Side-chain changes in a minibinder against a Pseudomonas ester cyclase

The target was a predicted ester cyclase from Pseudomonas.

Target sequence: MSVDLAQEEMRNAYVNIWIGEVWNKGNVNFVDSIFHPDFEDHRPIPQFPGNVDGHKLMAADWHQAFPDVIFNIEDIIIQGNLLAARYVAEGTHTGVILGIQGTGVPVSLTGIDIFGFENGLVRHWWHEEDFDTFIKPILAADAERKKAI

Starting binder sequence: MSPSTKKFLLWYLKKHLRRVRRLARAGGGAISRAEIRRQSIEALEVLELVEEVVAEFDDREVKELLAEVLREYREVAEANG

Predicted complex (target, then binder):
Amino acid sequence: MSVDLAQEEMRNAYVNIWIGEVWNKGNVNFVDSIFHPDFEDHRPIPQFPGNVDGHKLMAADWHQAFPDVIFNIEDIIIQGNLLAARYVAEGTHTGVILGIQGTGVPVSLTGIDIFGFENGLVRHWWHEEDFDTFIKPILAADAERKKAI
Amino acid sequence: MSPSTKKFLLWYLKKHLRRVRRLARAGGGAISRAEIRRQSIEALEVLELVEEVVAEFDDREVKELLAEVLREYREVAEANG
């Protein structure tokens, strides 16, 4: 099997399954087809365990808050068993996040992911996100709504 | 406040506490005073909105950490203005 086919499988796992089914659509059990059973989130947010089950819960919570979310993948770099990606996610705040009921405002999240593959499966996830830019419009809309009460 | 929201806020605020302390130590070094002030003001803009969310909850741990983070950012911004 050529290097090009191995890289296409890594790209498919990220683009079509992880982003396309799990994060964009909330089809969280699709991670079972791409995640190593010992998958580790190396920077878990404290609400969710950094394992496969925690990841499913986190993705479901994200999709509940932003059911129209679209992750737009801007760049992918693959070297060896590592895939790095840059994305912009956009959606509308209609569910619950930080205890704040949907405000109807548009939101944008920029981020970087690195997947470490082992035996063709995602074993490792490193990631960073710009949370301040993301939460600011939600917080501002909530504050304005509180003034109207 | 839900336990889930509390866990997130503590993590988020601890992250900012580390960042502001790094900015405080950077003064006179590799980062300009103007850039230190700019980053501190950007953080304050968001954190003052977080304060409005936190004000609705009777959670002393989150309120005390937020107050500490706000105080440290205000000191850093003032010191570099």

Every structure and outcome described here was computed, with no experimental measurement behind it.

The first mutant carried His16Glu, and its predicted engagement of the target was reduced relative to the starting design. His16, on the binder's first helix, had hydrogen-bonded to target Asp132. Glutamate put a negative charge beside that aspartate, probably turning attraction into repulsion. The starting sequence remained the working design.

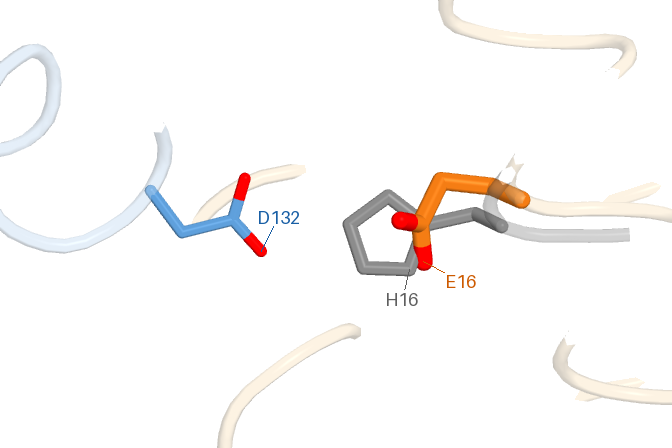
His16Glu beside target Asp132, with the old side chain gray, the new one orange and the target blue. The close-ups each come from a single predicted structure, whose polar contacts are dashed; a bond that most other predictions lack is treated as absent in the text.

Following Thr5Pro, the target was predicted to be bound about as well as before. Both side chains rested against target Leu98 from the start of the first helix. Binder Pro3 gained contact with target Gln47 and Phe48, while binder Phe8 lost its contact with that glutamine, perhaps an even trade. The change was not kept.

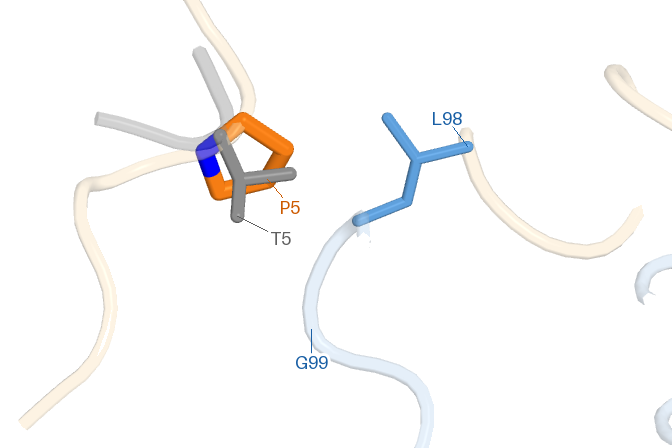
Thr5Pro with target Leu98 and Gly99.

Together, Phe8Glu, Glu45Ile and Glu52Trp greatly weakened predicted binding and were dropped. Binder Phe8 had lain against target Gln47 and Leu98. On the second helix, Glu45 had formed a salt bridge with target Lys136, and Glu52 had only grazed the target. The mutant could not be placed reliably, so its contacts were unknown, although putting a charge beside a leucine was a plausible cost.

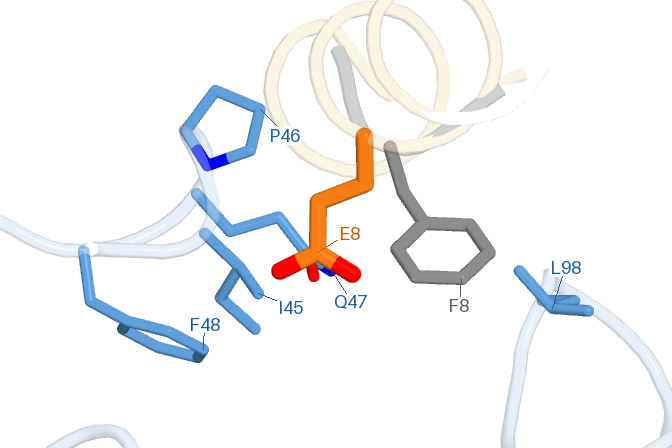
Phe8Glu overlaid on the earlier pose, with target Ile45, Pro46, Gln47, Phe48 and Leu98.

Swapping in Tyr12Phe, Glu45Gln and Glu52Leu gave a stronger predicted binder, which became the working design. Without its hydroxyl, binder residue 12 lost a hydrogen bond to target Asp132, but the ring still lay against that residue and now met the nonpolar target Ile135. Binder Gln45 replaced the salt bridge to target Lys136 with a hydrogen bond, and Leu52 just brushed target Ala143. Better hydrophobic packing may have helped, but no change was tested alone.

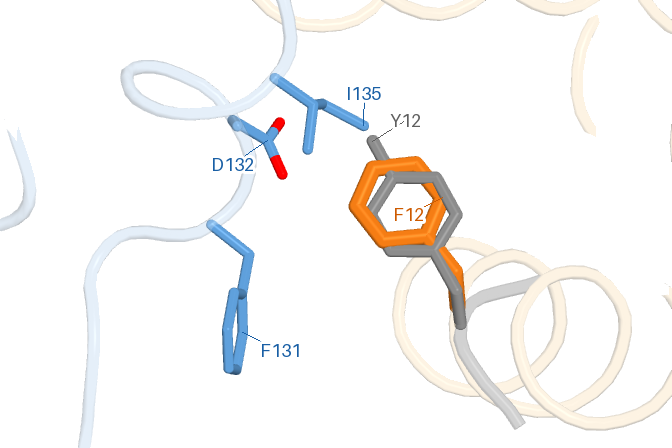
Tyr12Phe with target Phe131, Asp132 and Ile135.

Taken as a set, His16Ser, Arg19Phe and Val50Trp appeared to strongly disfavor binding in the model and were discarded. Binder Trp50 reached target Leu98 and Leu139 from the second helix, where valine had made little contact. However, target Asp132 lost both its hydrogen bond from binder His16 and its salt bridge from binder Arg19. Stripping a carboxylate of these partners probably outweighed the added packing.

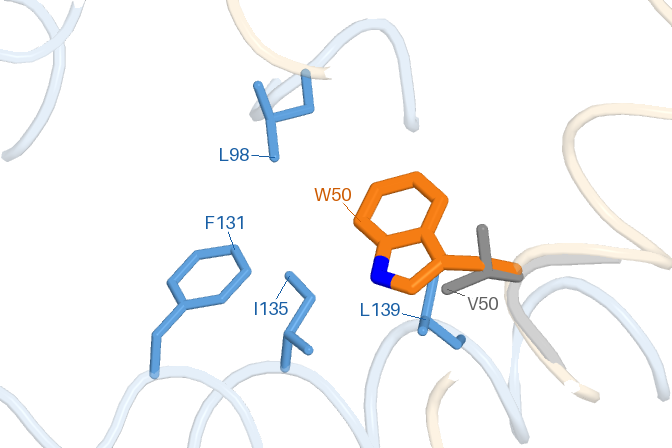
Val50Trp with target Leu98, Phe131, Ile135 and Leu139.

Predicted binding under Phe8Ile, Leu52Ile and Glu56Asp was impaired, so the working design stood. Binder Ile8 touched target Gln47 and Leu98, and Ile52 settled against target Ala143. Binder Glu56 had formed a salt bridge from the second helix to target Lys146, which the shorter aspartate did not maintain. Both the lost reach and the lost ring may have mattered.

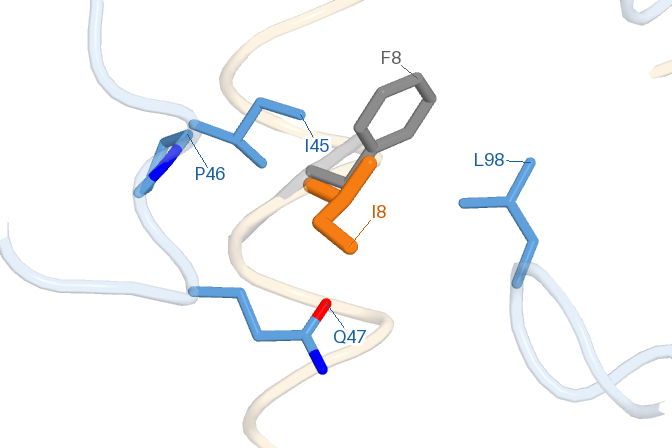
Phe8Ile with target Ile45, Pro46, Gln47 and Leu98.

The effect of Val53Phe and Arg60Pro was to improve predicted engagement, and both were carried forward. On the binder's second helix, Val53 had scarcely reached target Leu139 and Asp142, whereas phenylalanine packed against target Ile100 and Leu139. Position 60, on the third helix, made no lasting contact in either form. Covering those aliphatic residues with a ring seemed the likelier cause, though it was not isolated.

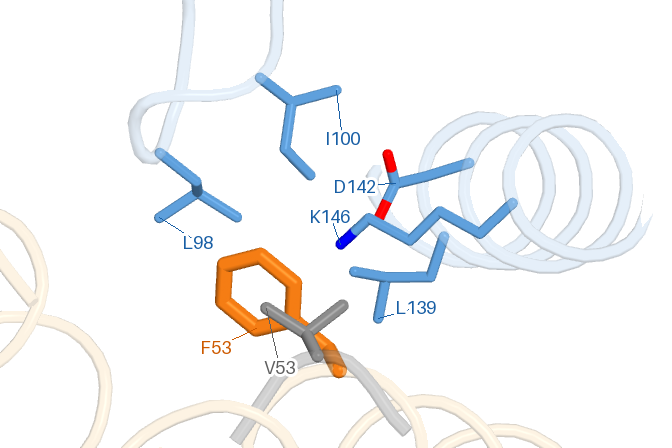
Val53Phe with target Leu98, Ile100, Leu139, Asp142 and Lys146.

Following Leu49Ile, the target was predicted to be bound far less well, and leucine was retained. From the binder's second helix, Leu49 had nestled against target Lys136, Leu139 and Ala140. The mutant adopted a different pose, with Ile49 against target Ile114 and Trp126. Isoleucine is the same size but branches closer to the backbone, a shape that may not have fitted the original site.

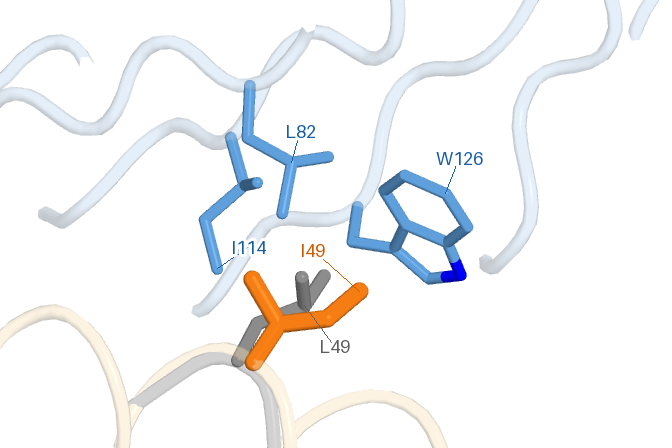
Leu49Ile, with the old binder overlaid on the new pose, near target Leu82, Ile114 and Trp126.

Gln39Arg strengthened predicted binding and entered the working design. It added a positive charge to the binder's second helix, but neither side chain touched the target consistently, so the contacts did not explain the gain.

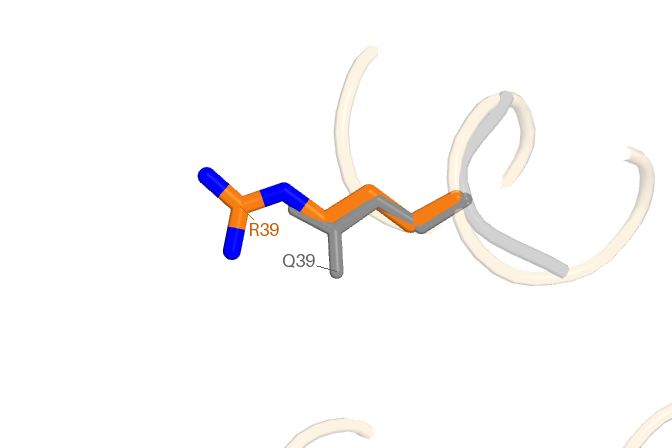
Gln39Arg, with no target residue near enough to be drawn.

Introducing Thr5Leu, Phe12Val and Lys15Glu left a much weaker predicted binder, which was set aside. Binder Glu15 formed a salt bridge with target Arg43, where lysine had faced a like charge. But Leu5 could not keep threonine's hydrogen bond to the backbone of target Leu98, and Val12 only skimmed target Phe131, giving up the ring's broader packing. The pose also shifted. The new charge pair apparently could not offset these losses.

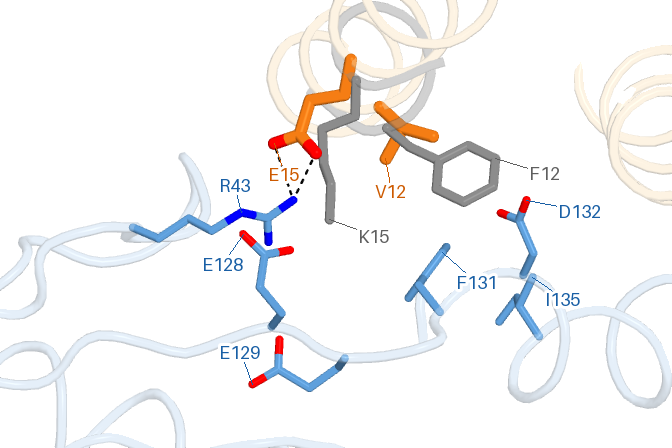
Phe12Val and Lys15Glu with target Arg43, Phe131, Asp132, Ile135 and their neighbors.

In combination, Trp11Ile, Val46Tyr and Phe53Arg appeared highly unfavorable to modelled binding and were not adopted. Binder Trp11 had covered target Ile45, Pro46 and Phe131, while binder Val46 had fitted against target Asp132, Ile135 and Lys136. No dependable pose emerged for the mutant. Shrinking the first side chain, enlarging the second or replacing the hydrophobic Phe53 with a charge could each have spoiled the fit.

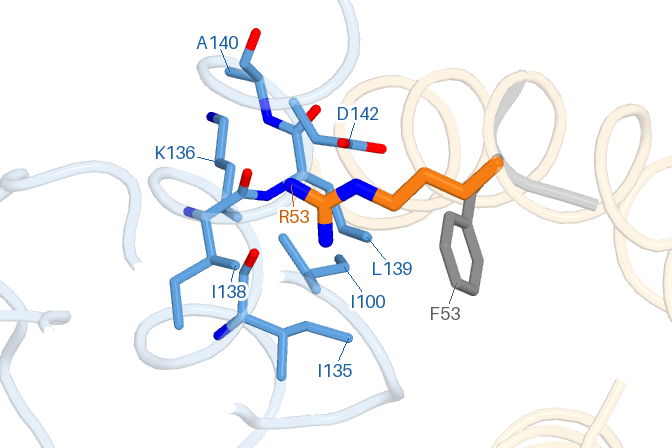
Phe53Arg overlaid on the earlier pose, with target residues including Ile100, Leu139 and Asp142.

Under Ser40Ala, Glu51Asn and Phe53Tyr, predicted binding was roughly preserved, and the working design stayed as it was. Binder positions 40 and 51 had no stable contact before or after. Tyr53 kept the ring against target Ile100 and Leu139 and added a hydrogen bond to the backbone of target Leu98, with no evident net benefit.

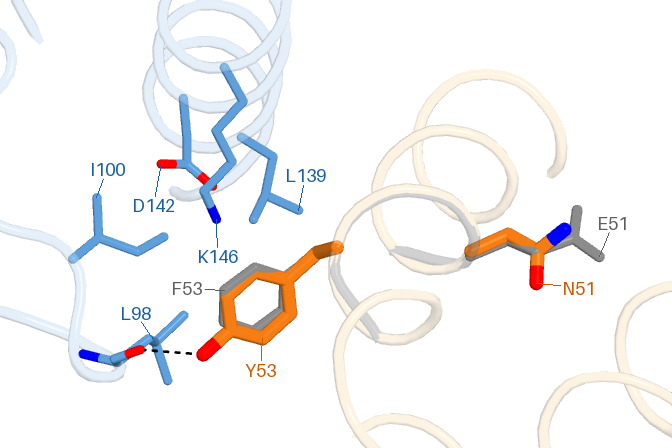
Phe53Tyr and Glu51Asn with target Leu98, Ile100, Leu139, Asp142 and Lys146.

The effect of Phe8Tyr and Phe53Glu was a large drop in predicted engagement, and neither was kept. Binder Tyr8 spread from target Leu98 onto target Ile45, Gln47 and Phe131. Glu53 gained a salt bridge to target Lys146, but its charge lay against nonpolar target Ile100 and Leu139 and near target Asp142. That mismatch was a likely cost, alongside packing lost by binder Trp11, Phe12 and Val46.

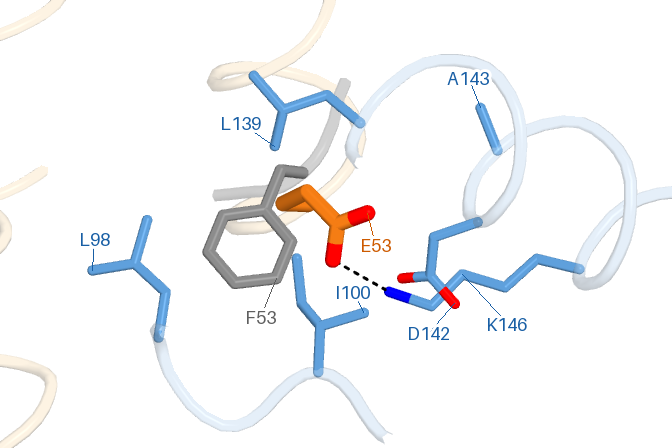
Phe53Glu with target Leu98, Ile100, Leu139, Asp142, Ala143 and Lys146.

After Gln45Asp, the target was expected to be bound about as well as by the working design, which kept its glutamine. The shorter aspartate lost the hydrogen bond to target Lys136 and hardly reached it. Either that bond contributed little or attraction between the opposite charges compensated.

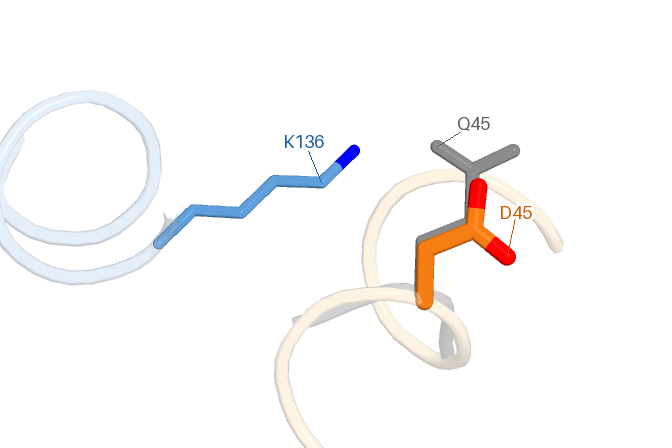
Gln45Asp with target Lys136.

Leu49Val sharply weakened predicted binding and was rejected. The binder shifted, taking residue 49 from target Lys136, Leu139 and Ala140 to target Leu82, and binder Gln45 lost its hydrogen bond. Valine, like isoleucine, branches next to the backbone, which suggested that the site depended on leucine's shape as well as its hydrophobicity.

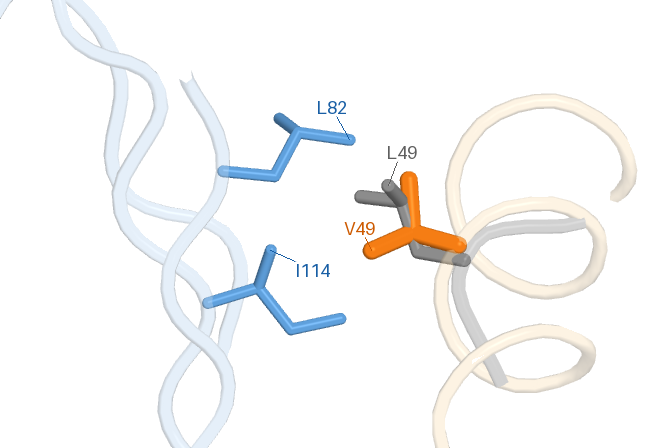
Leu49Val, with the old binder overlaid on the new pose, near target Leu82 and Ile114.

Swapping in Thr5Val, Phe8Trp and Phe53Tyr gave an about equally good predicted binder, which was not carried forward. Binder Val5 lost the hydrogen bond to the backbone of target Leu98, while Tyr53 made one. Trp8 stayed on that leucine and extended to target Gln47, Phe131 and Ile135, so a larger ring seemed to be tolerated there.

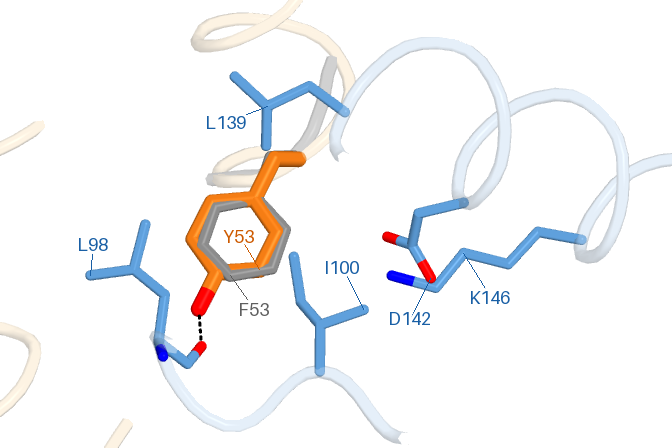
Phe53Tyr with target Leu98, Ile100, Leu139, Asp142 and Lys146.

Taken on its own, Trp11Met appeared to heavily disfavor computed binding, and tryptophan stayed. From the first helix, methionine still met target Ile45 and Pro46 but no longer reached target Phe131. Binder Phe8 picked up that contact without rescuing the mutant. The broad, rigid indole probably bridged the target's loop and helix in a way that a flexible chain could not.

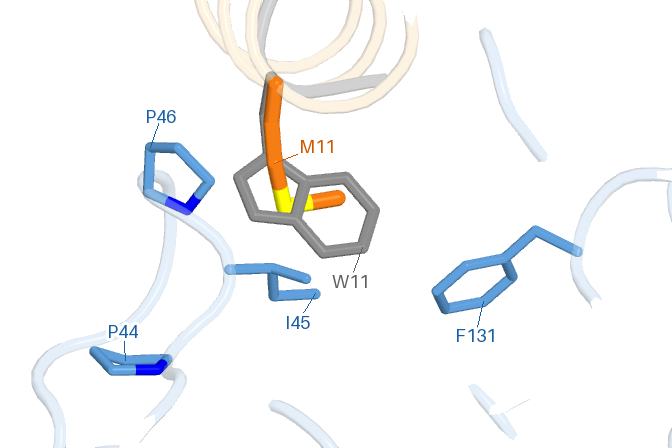
Trp11Met with target Pro44, Ile45, Pro46 and Phe131.

Predicted binding under Ser4Trp, Lys7Ser and Phe53Leu was severely impaired, and the working design was unchanged. Binder Trp4 lay across target Gln47, Phe48, Ile97 and Leu98, where serine had hardly made contact. Ser7 still met target Pro46, and Leu53 still met target Ile100 and Leu139. These contacts did not explain the loss.

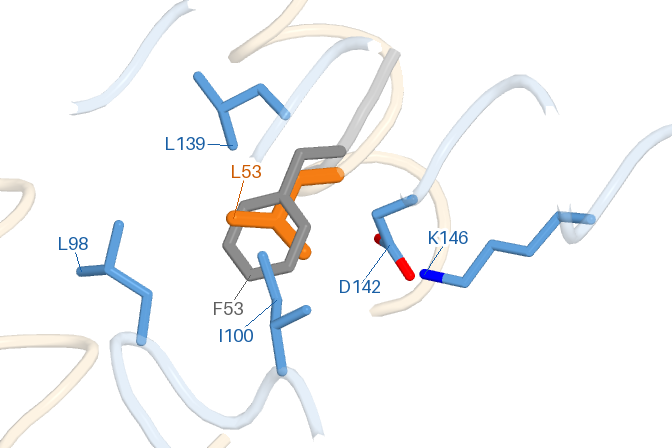
Phe53Leu with target Leu98, Ile100, Leu139, Asp142 and Lys146.

The effect of Phe8Thr was to reduce predicted engagement, so phenylalanine was kept. Threonine still touched target Leu98, but binder Phe12 and Val46 both lost contact with target Ile135. A large ring at position 8 may therefore have supported the packing around it.

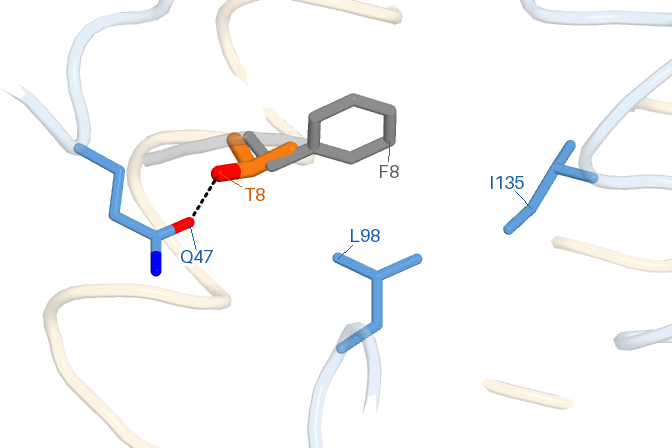
Phe8Thr with target Gln47, Leu98 and Ile135.

The best design overall carried Tyr12Phe, Gln39Arg, Glu45Gln, Glu52Leu, Val53Phe and Arg60Pro. It was predicted to bind far better than the starting design, and its interface was modelled with confidence.

Final binder sequence: MSPSTKKFLLWFLKKHLRRVRRLARAGGGAISRAEIRRRSIEALQVLELVELFVAEFDDPEVKELLAEVLREYREVAEANG

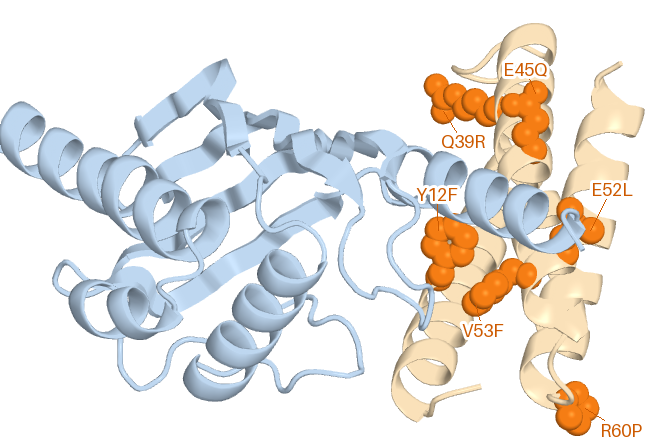
The whole final complex, with the target pale blue, the binder pale orange and side chains that differ from the start as orange spheres.

For this target, the predictions favored a closely fitted hydrophobic face spread over two binder helices. On the first, they favored tryptophan at 11 to span target Ile45, Pro46 and Phe131, phenylalanine at 12 against target Phe131 and Ile135, and a large aromatic at 8 against target Leu98. On the second, they favored leucine at 49 against target Leu139 and Ala140, with Val46 beside it, and phenylalanine or tyrosine at 53 over target Ile100 and Leu139. Single changes supported the preferences at 8, 11 and 49, whereas those at 12, 46 and 53 were inferred from combinations.

Around that face, the favored designs gave target Asp132 a hydrogen bond from binder His16 and a positive charge from Arg19. They also reached target Lys146 with Glu56 and carried Arg39, whose benefit was unexplained. Binder positions 5 and 45 were more forgiving. The predictions argued against an acid at 16, isoleucine or valine at 49, and giving up the rings at 8 or 11. Less directly, they argued against a small residue at 12 or a charge at 53. Extra contacts elsewhere did not make up for such changes.